# Fitting a nanobody to a charged site on an aminopeptidase

An arginine stands out at this site on the target, an aminopeptidase. It projects from a helix and meets all three binding loops (CDRs) of the starting nanobody, amid acidic residues, other arginines and a small nonpolar patch. All structures and outcomes here are computed predictions, and none comes from experiment.

Target sequence: MGDGRLDEGGAGGPAGDDDGAPDEGEVLDRIESVRLTPSEHQRVKDLVNGERMDRIRGHERRYLVVGAGGETGAGTRRDVVADLLDARTDPPAVAVRLEDFGLTPEEIRLWTRVFDVLCGRATHVVAVIEDFDGGYVWELGLLFAPSYREKLWVLKRRYPDGETERERFENGMAASHVELLLTGDRVREWVDADELRDAVDEIP

Starting nanobody (VHH): QLQLVESGGGLVQAGGSMRLSCAASGTFDINYMGWHRQAPGKQRELVAKIWEDIPIYDDSVKGRFTISRDNTKNTVYLQMNSLKVEDTAVYYCAAIVGDYPPETYWGQGTQVTVSS

Backbone model:
């Protein structure tokens, strides 16, 4: 009995042999293969060639800060990290977040493409992780690309209460690939502002 | 249960200075505290927030306003210098307690009016 896959020119790709969680190459391929309308393509080109991207190119150290957004505690702590990195001098640094590029929630098809461009342009990607329950989990999935992992630093919140630690990090959505980001040599843990500041200081 | 009491508002001439304070009553695990403002006909917007000893400012007030916090009293201060007419608003103290879910508590607001 053959597989259930139909012969469809160009549409099927080689994806039929996956036997587990997607690897980073597959995540990137899906993103790069997302078909955009002509106006969506132009929108992305305008953003990646615009003044905000030009500002990034003008700095020797270019930080893309990933984490929770919005007016939340986690979003504030991510913003703290961005501000600390952006303030660095000698050599000049800039820190940006995906939302700095003005995409609307309805432009979700463009978010992953712009994120991919930012990862390519950044010298460092800094992930501020307090749980695996935030809207930024898809961004963490994209960071498995080998070239992006070489740039990745993880600032992981530690919860001294073991039950809380489990609730934040052991939910059913945490794929083994996302958890692997926490096992690298560039992972720093923090519990408070002093430790977060110290962790940021270790990022070159 | 958390109550936030603001003080320090009033009338000031452009170029002047003013200090707001906000005390949180009770013993709470306050994640961060901050100030928002709402001008007539506009939405409430962030002015400054502070997590532990690390401040974050809206771009419109950087260099002119300083937020600070006395953790022993759960009190946050906003020193406002070089005030402009566009700083005129009701200023609200905010505190965020917890993370999952976070709960936001607001003060009653204090009017700041900057005359030209």
């Amino acid at each position: 009995m053959g597989d259930g896959r139909l012969d469809e020119g160009g549409a099927g790709g080689p994806a039929g042999d996956d036997d587990g969680a997607p690897d980073e190459g597959e995540v990137l391929d899906r993103i790069e293969s997302v078909r955009l309308t002509p106006s969506e393509h132009q929108r992305v080109k305008d953003l990646v060639n615009g003044e905000r991207m030009d500002r990034i190119r003008g700095h020797e150290r270019r930080y893309l800060v990933v984490g929770a957004g919005g007016e939340t505690g986690a979003g504030t702590r991510r913003d703290v990290v961005a501000d600390l990195l952006d303030a660095r001098t000698d050599p000049p640094a800039v820190a940006v977040r995906l939302e700095d590029f003005g995409l609307t929630p309805e432009e979700i098809r463009l978010w992953t493409r712009v994120f991919d461009v930012l990862c390519g342009r950044a010298t460092h990607v800094v992930a501020v992780i307090e749980d695996f329950d935030g809207g930024y989990v898809w961004e963490l999935g994209l960071l498995f690309a080998p070239s992006y992992r070489e740039k990745l630093w993880v600032l992981k919140r530690r919860y001294p209460d073991g039950e809380t630690e489990r609730e934040r990090f052991e939910n059913g959505m945490a794929a083994s690939h996302v958890e692997l980001l926490l096992t690298g040599d560039r992972v720093r843990e923090w519990v408070d502002a002093d430790e977060l500041r110290d962790a940021v200081d270790e990022i070159p | 249960q958390l109550q936030l009491v603001e003080s320090g508002g009033g009338l000031v001439q452009a170029g002047g200075s003013m200090r707001l304070s906000c005390a949180a009553s009770g013993t709470f695990d306050i994640n961060y505290m901050g100030w928002h403002r709402q001008a007539p006909g506009k939405q409430r917007e962030l002015v400054a927030k502070i997590w532990e000893d690390i401040p974050i400012y809206d771009d419109s007030v950087k260099g002119r306003f300083t937020i600070s916090r006395d953790n022993t009293k759960n009190t946050v201060y906003l020193q406002m210098n070089s005030l402009k007419v566009e700083d005129t608003a009701v200023y609200y103290c905010a505190a965020i307690v917890g993370d999952y879910p976070p709960e936001t508590y607001w003060g009653q607001g204090t009017q700041v009016t900057v005359s030209s």

That arginine is Arg77. Numbering is sequential along each chain and follows no antibody scheme. Every replacement is made in the binder, and each trial is compared with the parent sequence, the best design so far.

## Trial 1

Problem: What does I56V, in CDR2, do to the design?

Solution: It is about level by the score, so the parent sequence stays. Valine lies against target Asp79 and Val80 just as isoleucine does, and binder Lys49 gains contact with Asp79. The extra carbon of isoleucine appears dispensable.

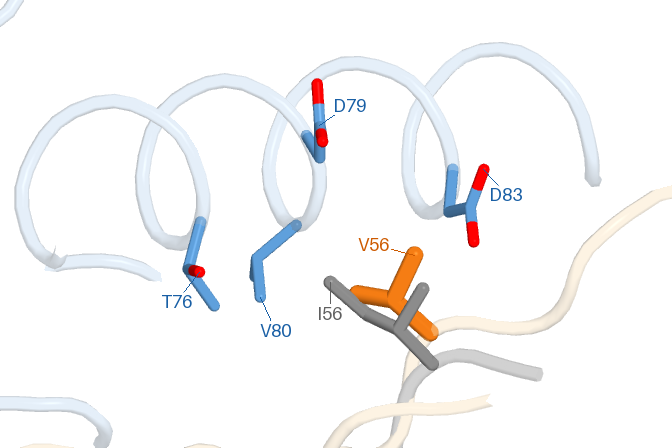
I56V, with the old side chain gray, the new one orange, and target Thr76, Asp79, Val80 and Asp83 blue. Here and below, any dashes link polar atoms that lie close in one sampled model; some don't hold up in repeat predictions, and the text doesn't count them.

## Trial 2

Problem: How does the neighbouring replacement P55T fare?

Solution: By the score it is far inferior. Binder Pro55 has no steady target contact, yet the threonine variant cannot be placed reliably. Contacts do not explain this; proline's restricted backbone may help shape CDR2.

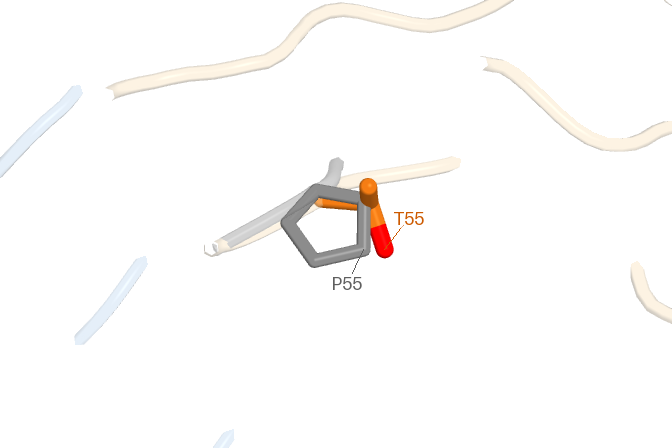
P55T, with no target residue near enough to be drawn.

## Trial 3

Problem: What follows from N31D in CDR1 with K49N and W51H in CDR2?

Solution: The combination is far inferior by the score. In the parent sequence, Asn31 hydrogen-bonds to target Arg77 and Lys49 to target Thr76, while Trp51 rests against target Arg77, Trp190, Asp192, Ala193 and Leu196. The variant has no dependable pose. Shorter side chains at 49 and 51 may fail to reach their partners, but no single replacement can be blamed.

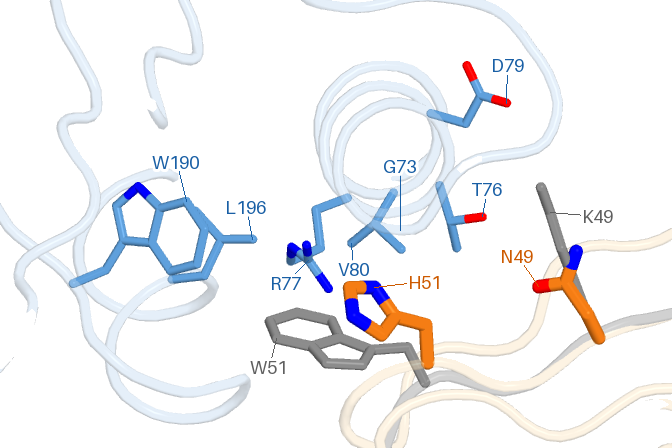
W51H and K49N laid onto the parent's pose, near target Thr76, Arg77, Trp190 and Leu196.

## Trial 4

Problem: E52D shortens a CDR2 side chain and keeps its charge. What results?

Solution: The variant is inferior by the score. Binder Glu52 touches target Ala193 and hydrogen-bonds to its backbone, whereas the Asp52 complex is uncertain. Aspartate, one methylene shorter, may not reach that backbone.

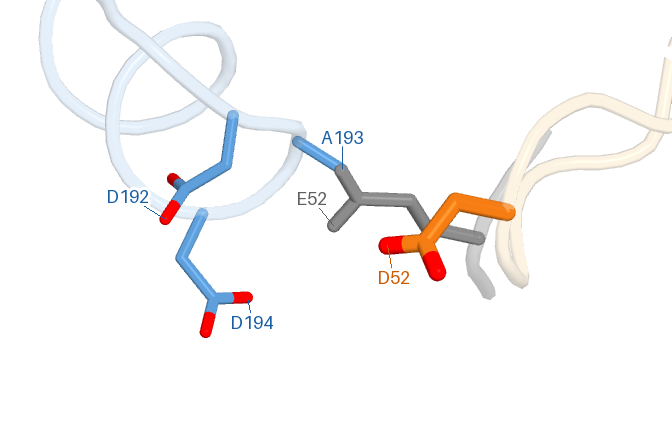
E52D beside target Asp192, Ala193 and Asp194.

## Trial 5

Problem: What happens when I54D puts an acid into CDR2?

Solution: This is far inferior by the score. Binder Ile54 sits against target Val80, Ala193 and Arg197, and no reliable arrangement emerges with aspartate. Pairing with the arginine is conceivable, but burying a charge against valine and alanine probably costs more.

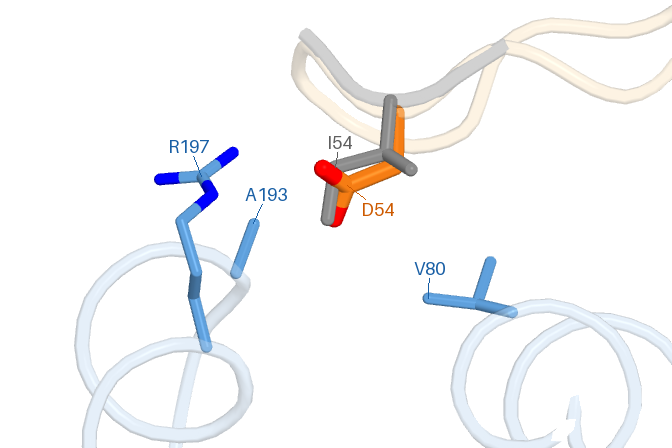
I54D laid onto the parent's pose, with target Val80, Ala193 and Arg197.

## Trial 6

Problem: How do N31Y in CDR1 and W51I in CDR2 perform together?

Solution: The score places the pair far below the parent sequence. Binder Asn31 and Trp51 both meet target Arg77, one by a hydrogen bond and the other by packing, and without them the pose is unresolved. Added bulk at 31, lost surface at 51, or both could be responsible.

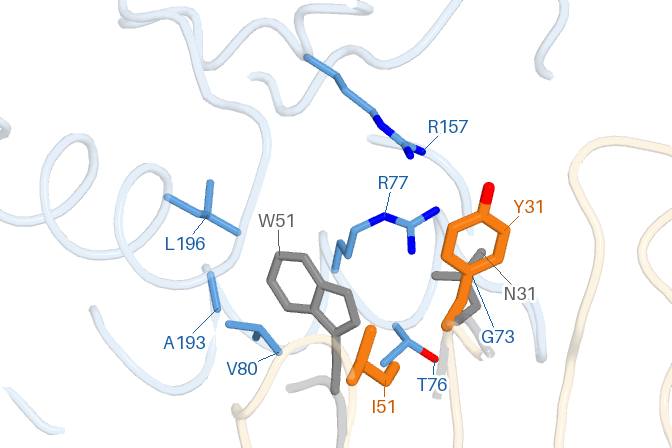
W51I and N31Y laid onto the parent's pose, near target Arg77, Arg157, Ala193 and Leu196.

## Trial 7

Problem: What is the effect of I54S with I56K, both in CDR2?

Solution: The result is far inferior by the score. The two isoleucines share target Val80, and the variant cannot be positioned with confidence. Serine and lysine plausibly remove that valine's nonpolar cover, although their separate effects are unknown.

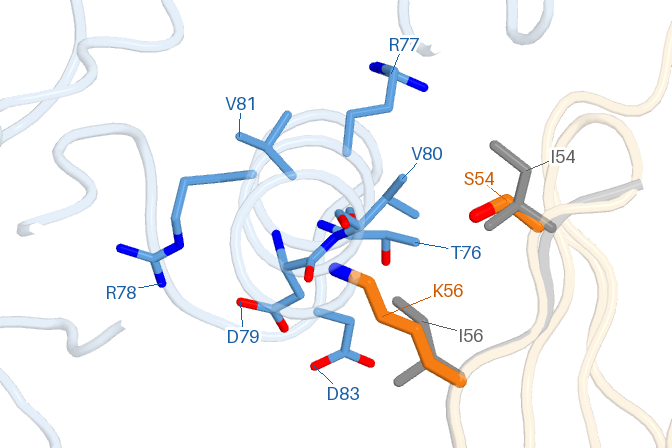
I56K and I54S laid onto the parent's pose, near target Asp79, Val80 and Asp83.

## Trial 8

Problem: I54L moves a branch point in a CDR2 side chain. Does it matter?

Solution: Leucine is superior by the score and enters the parent sequence. It keeps target Val80 and Ala193 but gives up Arg197, while binder Tyr32 gains a hydrogen bond to the backbone of target Thr72. Leucine's shape may suit the nonpolar patch better while preserving the character that aspartate and serine lack.

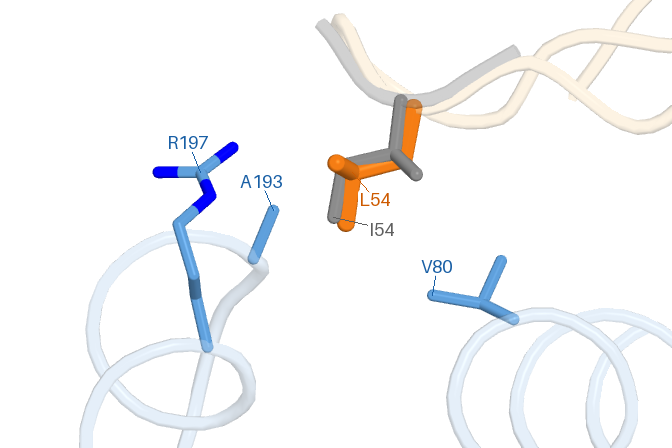
I54L with target Val80, Ala193 and Arg197.

## Trial 9

Problem: What comes of W51R in CDR2 with Y100Q in CDR3?

Solution: By the score, the pair is far inferior. In the parent sequence, Trp51 packs among target Arg77, Leu196 and their neighbours. Binder Tyr100 hydrogen-bonds to target Glu130 and Asp131 and leans on Asp131 and Arg168. With both aromatic side chains gone there is no trustworthy pose, and either loss could contribute.

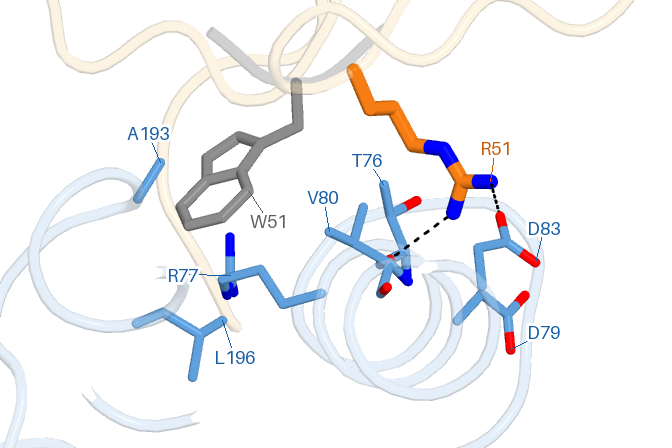
W51R near target Arg77, Val80, Ala193 and Leu196.

## Trial 10

Problem: How does the CDR2 replacement W51Q fare alone?

Solution: It is inferior by the score. The nanobody adopts a different pose, in which Gln51 hydrogen-bonds to target Lys151 and the backbone of Gly120 instead of packing near Arg77. A smaller polar side chain apparently cannot hold the original arrangement.

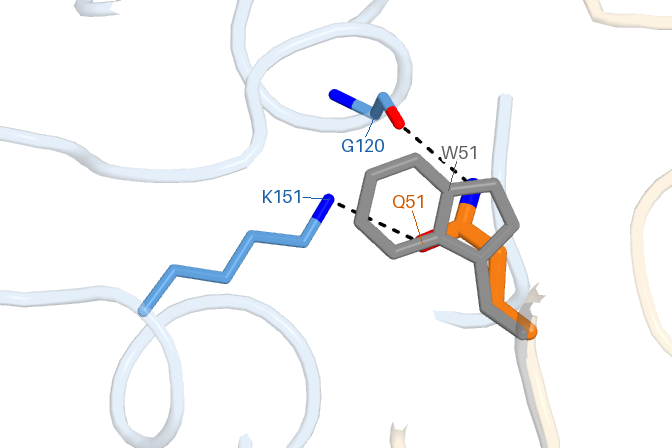
W51Q with target Gly120 and Lys151, the old binder laid onto the new pose.

## Trial 11

Problem: What does W51L, an aliphatic choice at the same position, do?

Solution: Leucine here is far inferior by the score. Tryptophan's spread of contacts, from target Arg77 to Leu196, gives way to an uncertain complex. Hydrophobicity alone seems insufficient: the site probably favors the broad, flat indole, a ring well suited to lying against arginine.

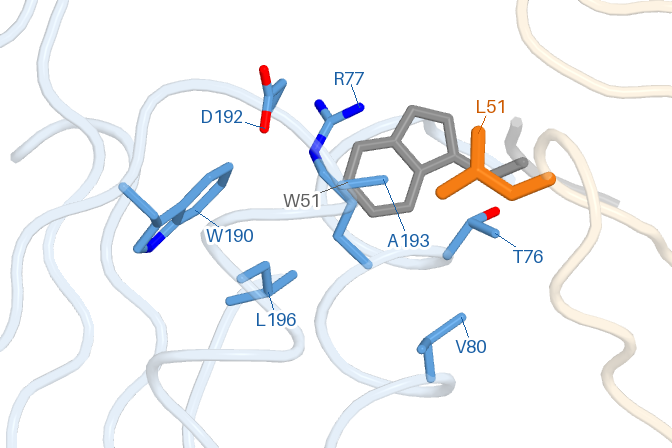
W51L among target Arg77, Trp190, Asp192, Ala193 and Leu196.

## Trial 12

Problem: What results from Y32I in CDR1 with I96V in CDR3?

Solution: The pair is far superior by the score, and both are carried forward. Binder Ile32 still touches target Gly73 and Thr76, but loses tyrosine's contact with Thr72 and its hydrogen bonds to both threonines. Position 96 has no steady contact before or after, and binder Ile56 trades target Thr76 for Asp83. These contacts do not explain so large a gain. Smaller side chains may let the loops settle, but neither replacement can take sole credit.

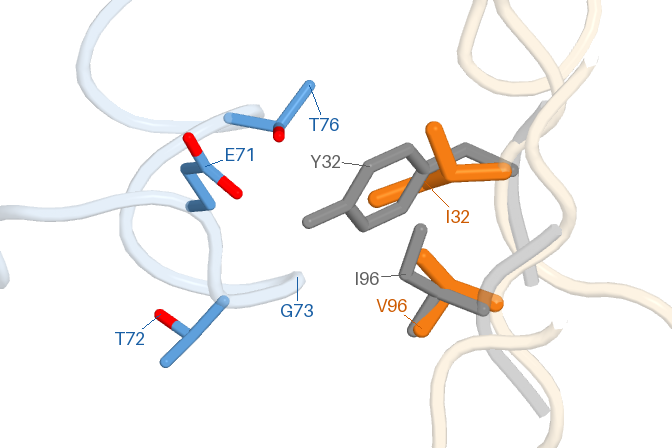
Y32I and I96V near target Glu71, Thr72, Gly73 and Thr76.

## Trial 13

Problem: How does I32V in CDR1 fare alongside I56V and Y57N in CDR2?

Solution: Superior by the score, this variant becomes the parent sequence. Binder Val32 keeps only target Thr76, and Val56 keeps target Asp79 and Val80 while releasing Asp83. That aspartate now hydrogen-bonds to the backbone of binder Asn57, where tyrosine has no steady contact. Binder Lys49 gains contact with target Asp79 and a hydrogen bond to the backbone of Gly70, and framework Lys62 forms a salt bridge with target Asp86. The added polar contacts may explain the gain, which belongs to the set as a whole.

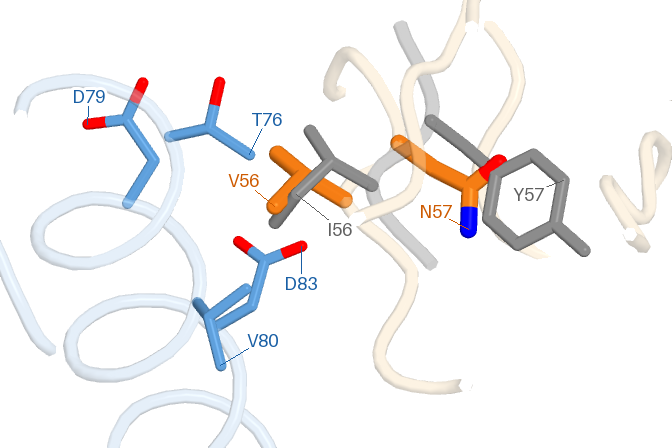
I56V and Y57N beside target Thr76, Asp79, Val80 and Asp83.

## Trial 14

Problem: What follows from N57Q in CDR2 with the charge reversal D99K in CDR3?

Solution: The design is far inferior by the score. Binder Asp99 forms salt bridges with target Arg77 and Arg157 despite nearby Glu130, whereas Lys99 only grazes target Arg168. Binder Gln57 loses the backbone hydrogen bond and merely brushes target Asp83. Salt bridges from binder Lys49 and Lys62 to target Glu71 and Asp86 also vanish, as does a contact between binder Val96 and target Thr72. Repulsion from the arginines is a likely cause, though D99K is not tested alone.

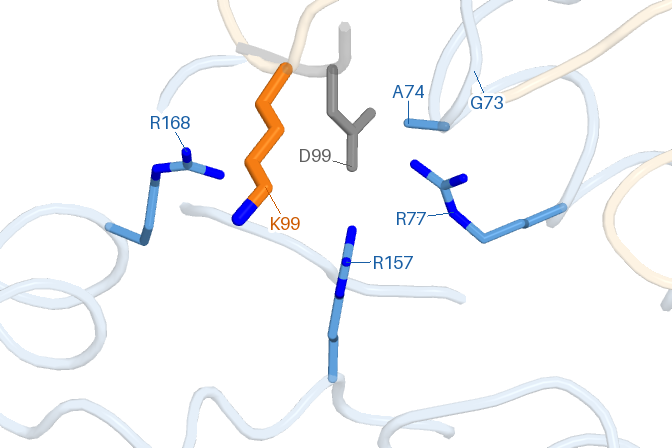
D99K with target Arg77, Arg157 and Arg168.

## Trial 15

Problem: What do the adjacent CDR2 replacements W51P and E52R do?

Solution: Together they are far inferior by the score. They remove the indole beside target Arg77 and the carboxylate that bonds to the backbone of target Ala193, leaving no credible pose. Proline may also bend the loop, but these effects cannot be separated.

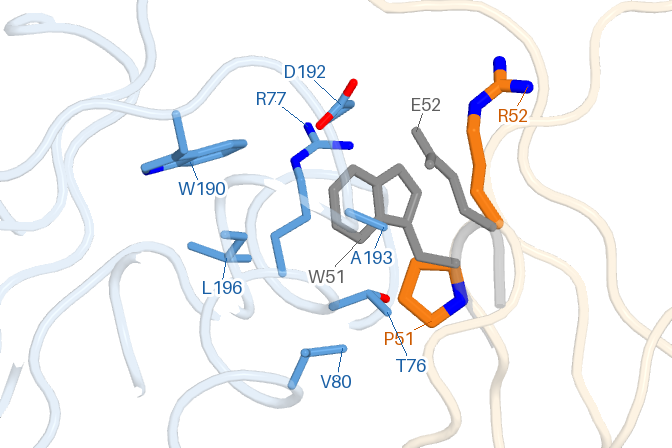
W51P and E52R laid onto the parent's pose, near target Arg77, Trp190, Asp192 and Ala193.

## Trial 16

Problem: How does K49D, a charge reversal in CDR2, compare with the parent sequence?

Solution: By the score it is far inferior. Binder Lys49 forms salt bridges with target Glu71 and Asp79, and hydrogen-bonds to Thr76 and the backbone of Gly70. Aspartate retains only the Thr76 bond, and binder Val96 loses target Thr72. This acidic corner appears to need lysine's length and positive charge.

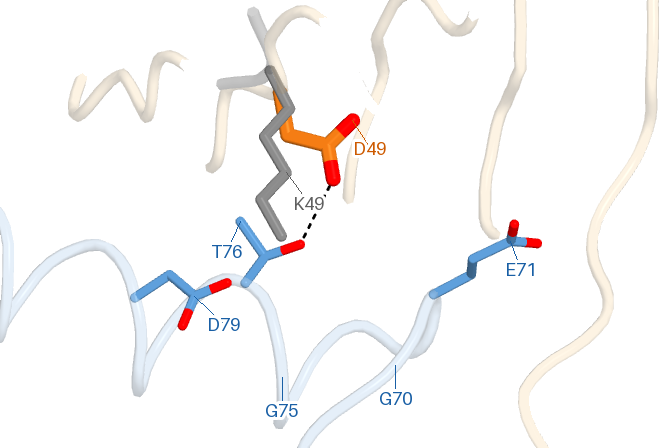
K49D with target Gly70, Glu71, Thr76 and Asp79.

## The final design and what the target wants

The best design comes from trial 13 and is far superior to the start by the score, with a confidently predicted interface. It carries Y32V, I54L, I56V, Y57N and I96V.

Final sequence: QLQLVESGGGLVQAGGSMRLSCAASGTFDINVMGWHRQAPGKQRELVAKIWEDLPVNDDSVKGRFTISRDNTKNTVYLQMNSLKVEDTAVYYCAAVVGDYPPETYWGQGTQVTVSS

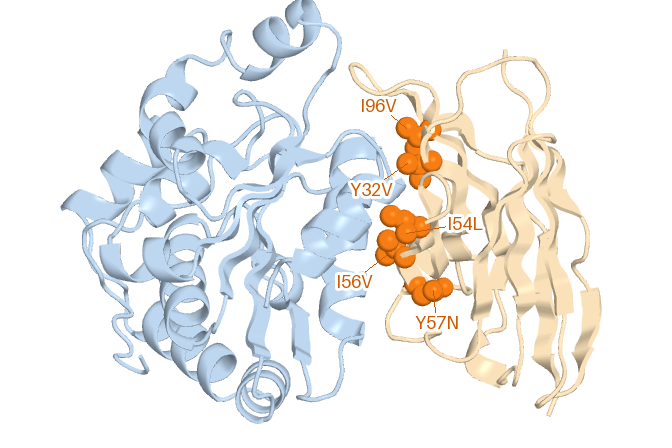
The final complex, with the target pale blue, the binder pale orange and side chains that differ from the start as orange spheres.

The predictions favor an interface built on CDR2. Single replacements support tryptophan at 51 against target Arg77, Ala193 and Leu196; lysine at 49 between target Glu71 and Asp79; glutamate at 52 reaching the backbone of target Ala193; and leucine at 54 over target Val80. Position 56 accepts valine or isoleucine.

With less certainty, combined replacements favor compact aliphatic residues at 32 and 96, asparagine at 57, and aspartate at 99 facing target Arg77 and Arg157. Binder Asn31 and Tyr100 supply modelled hydrogen bonds but are never changed alone.

The predictions disfavor replacing Trp51 or Pro55, shortening Glu52, putting polar groups over target Val80, and reversing charges that already face opposite ones.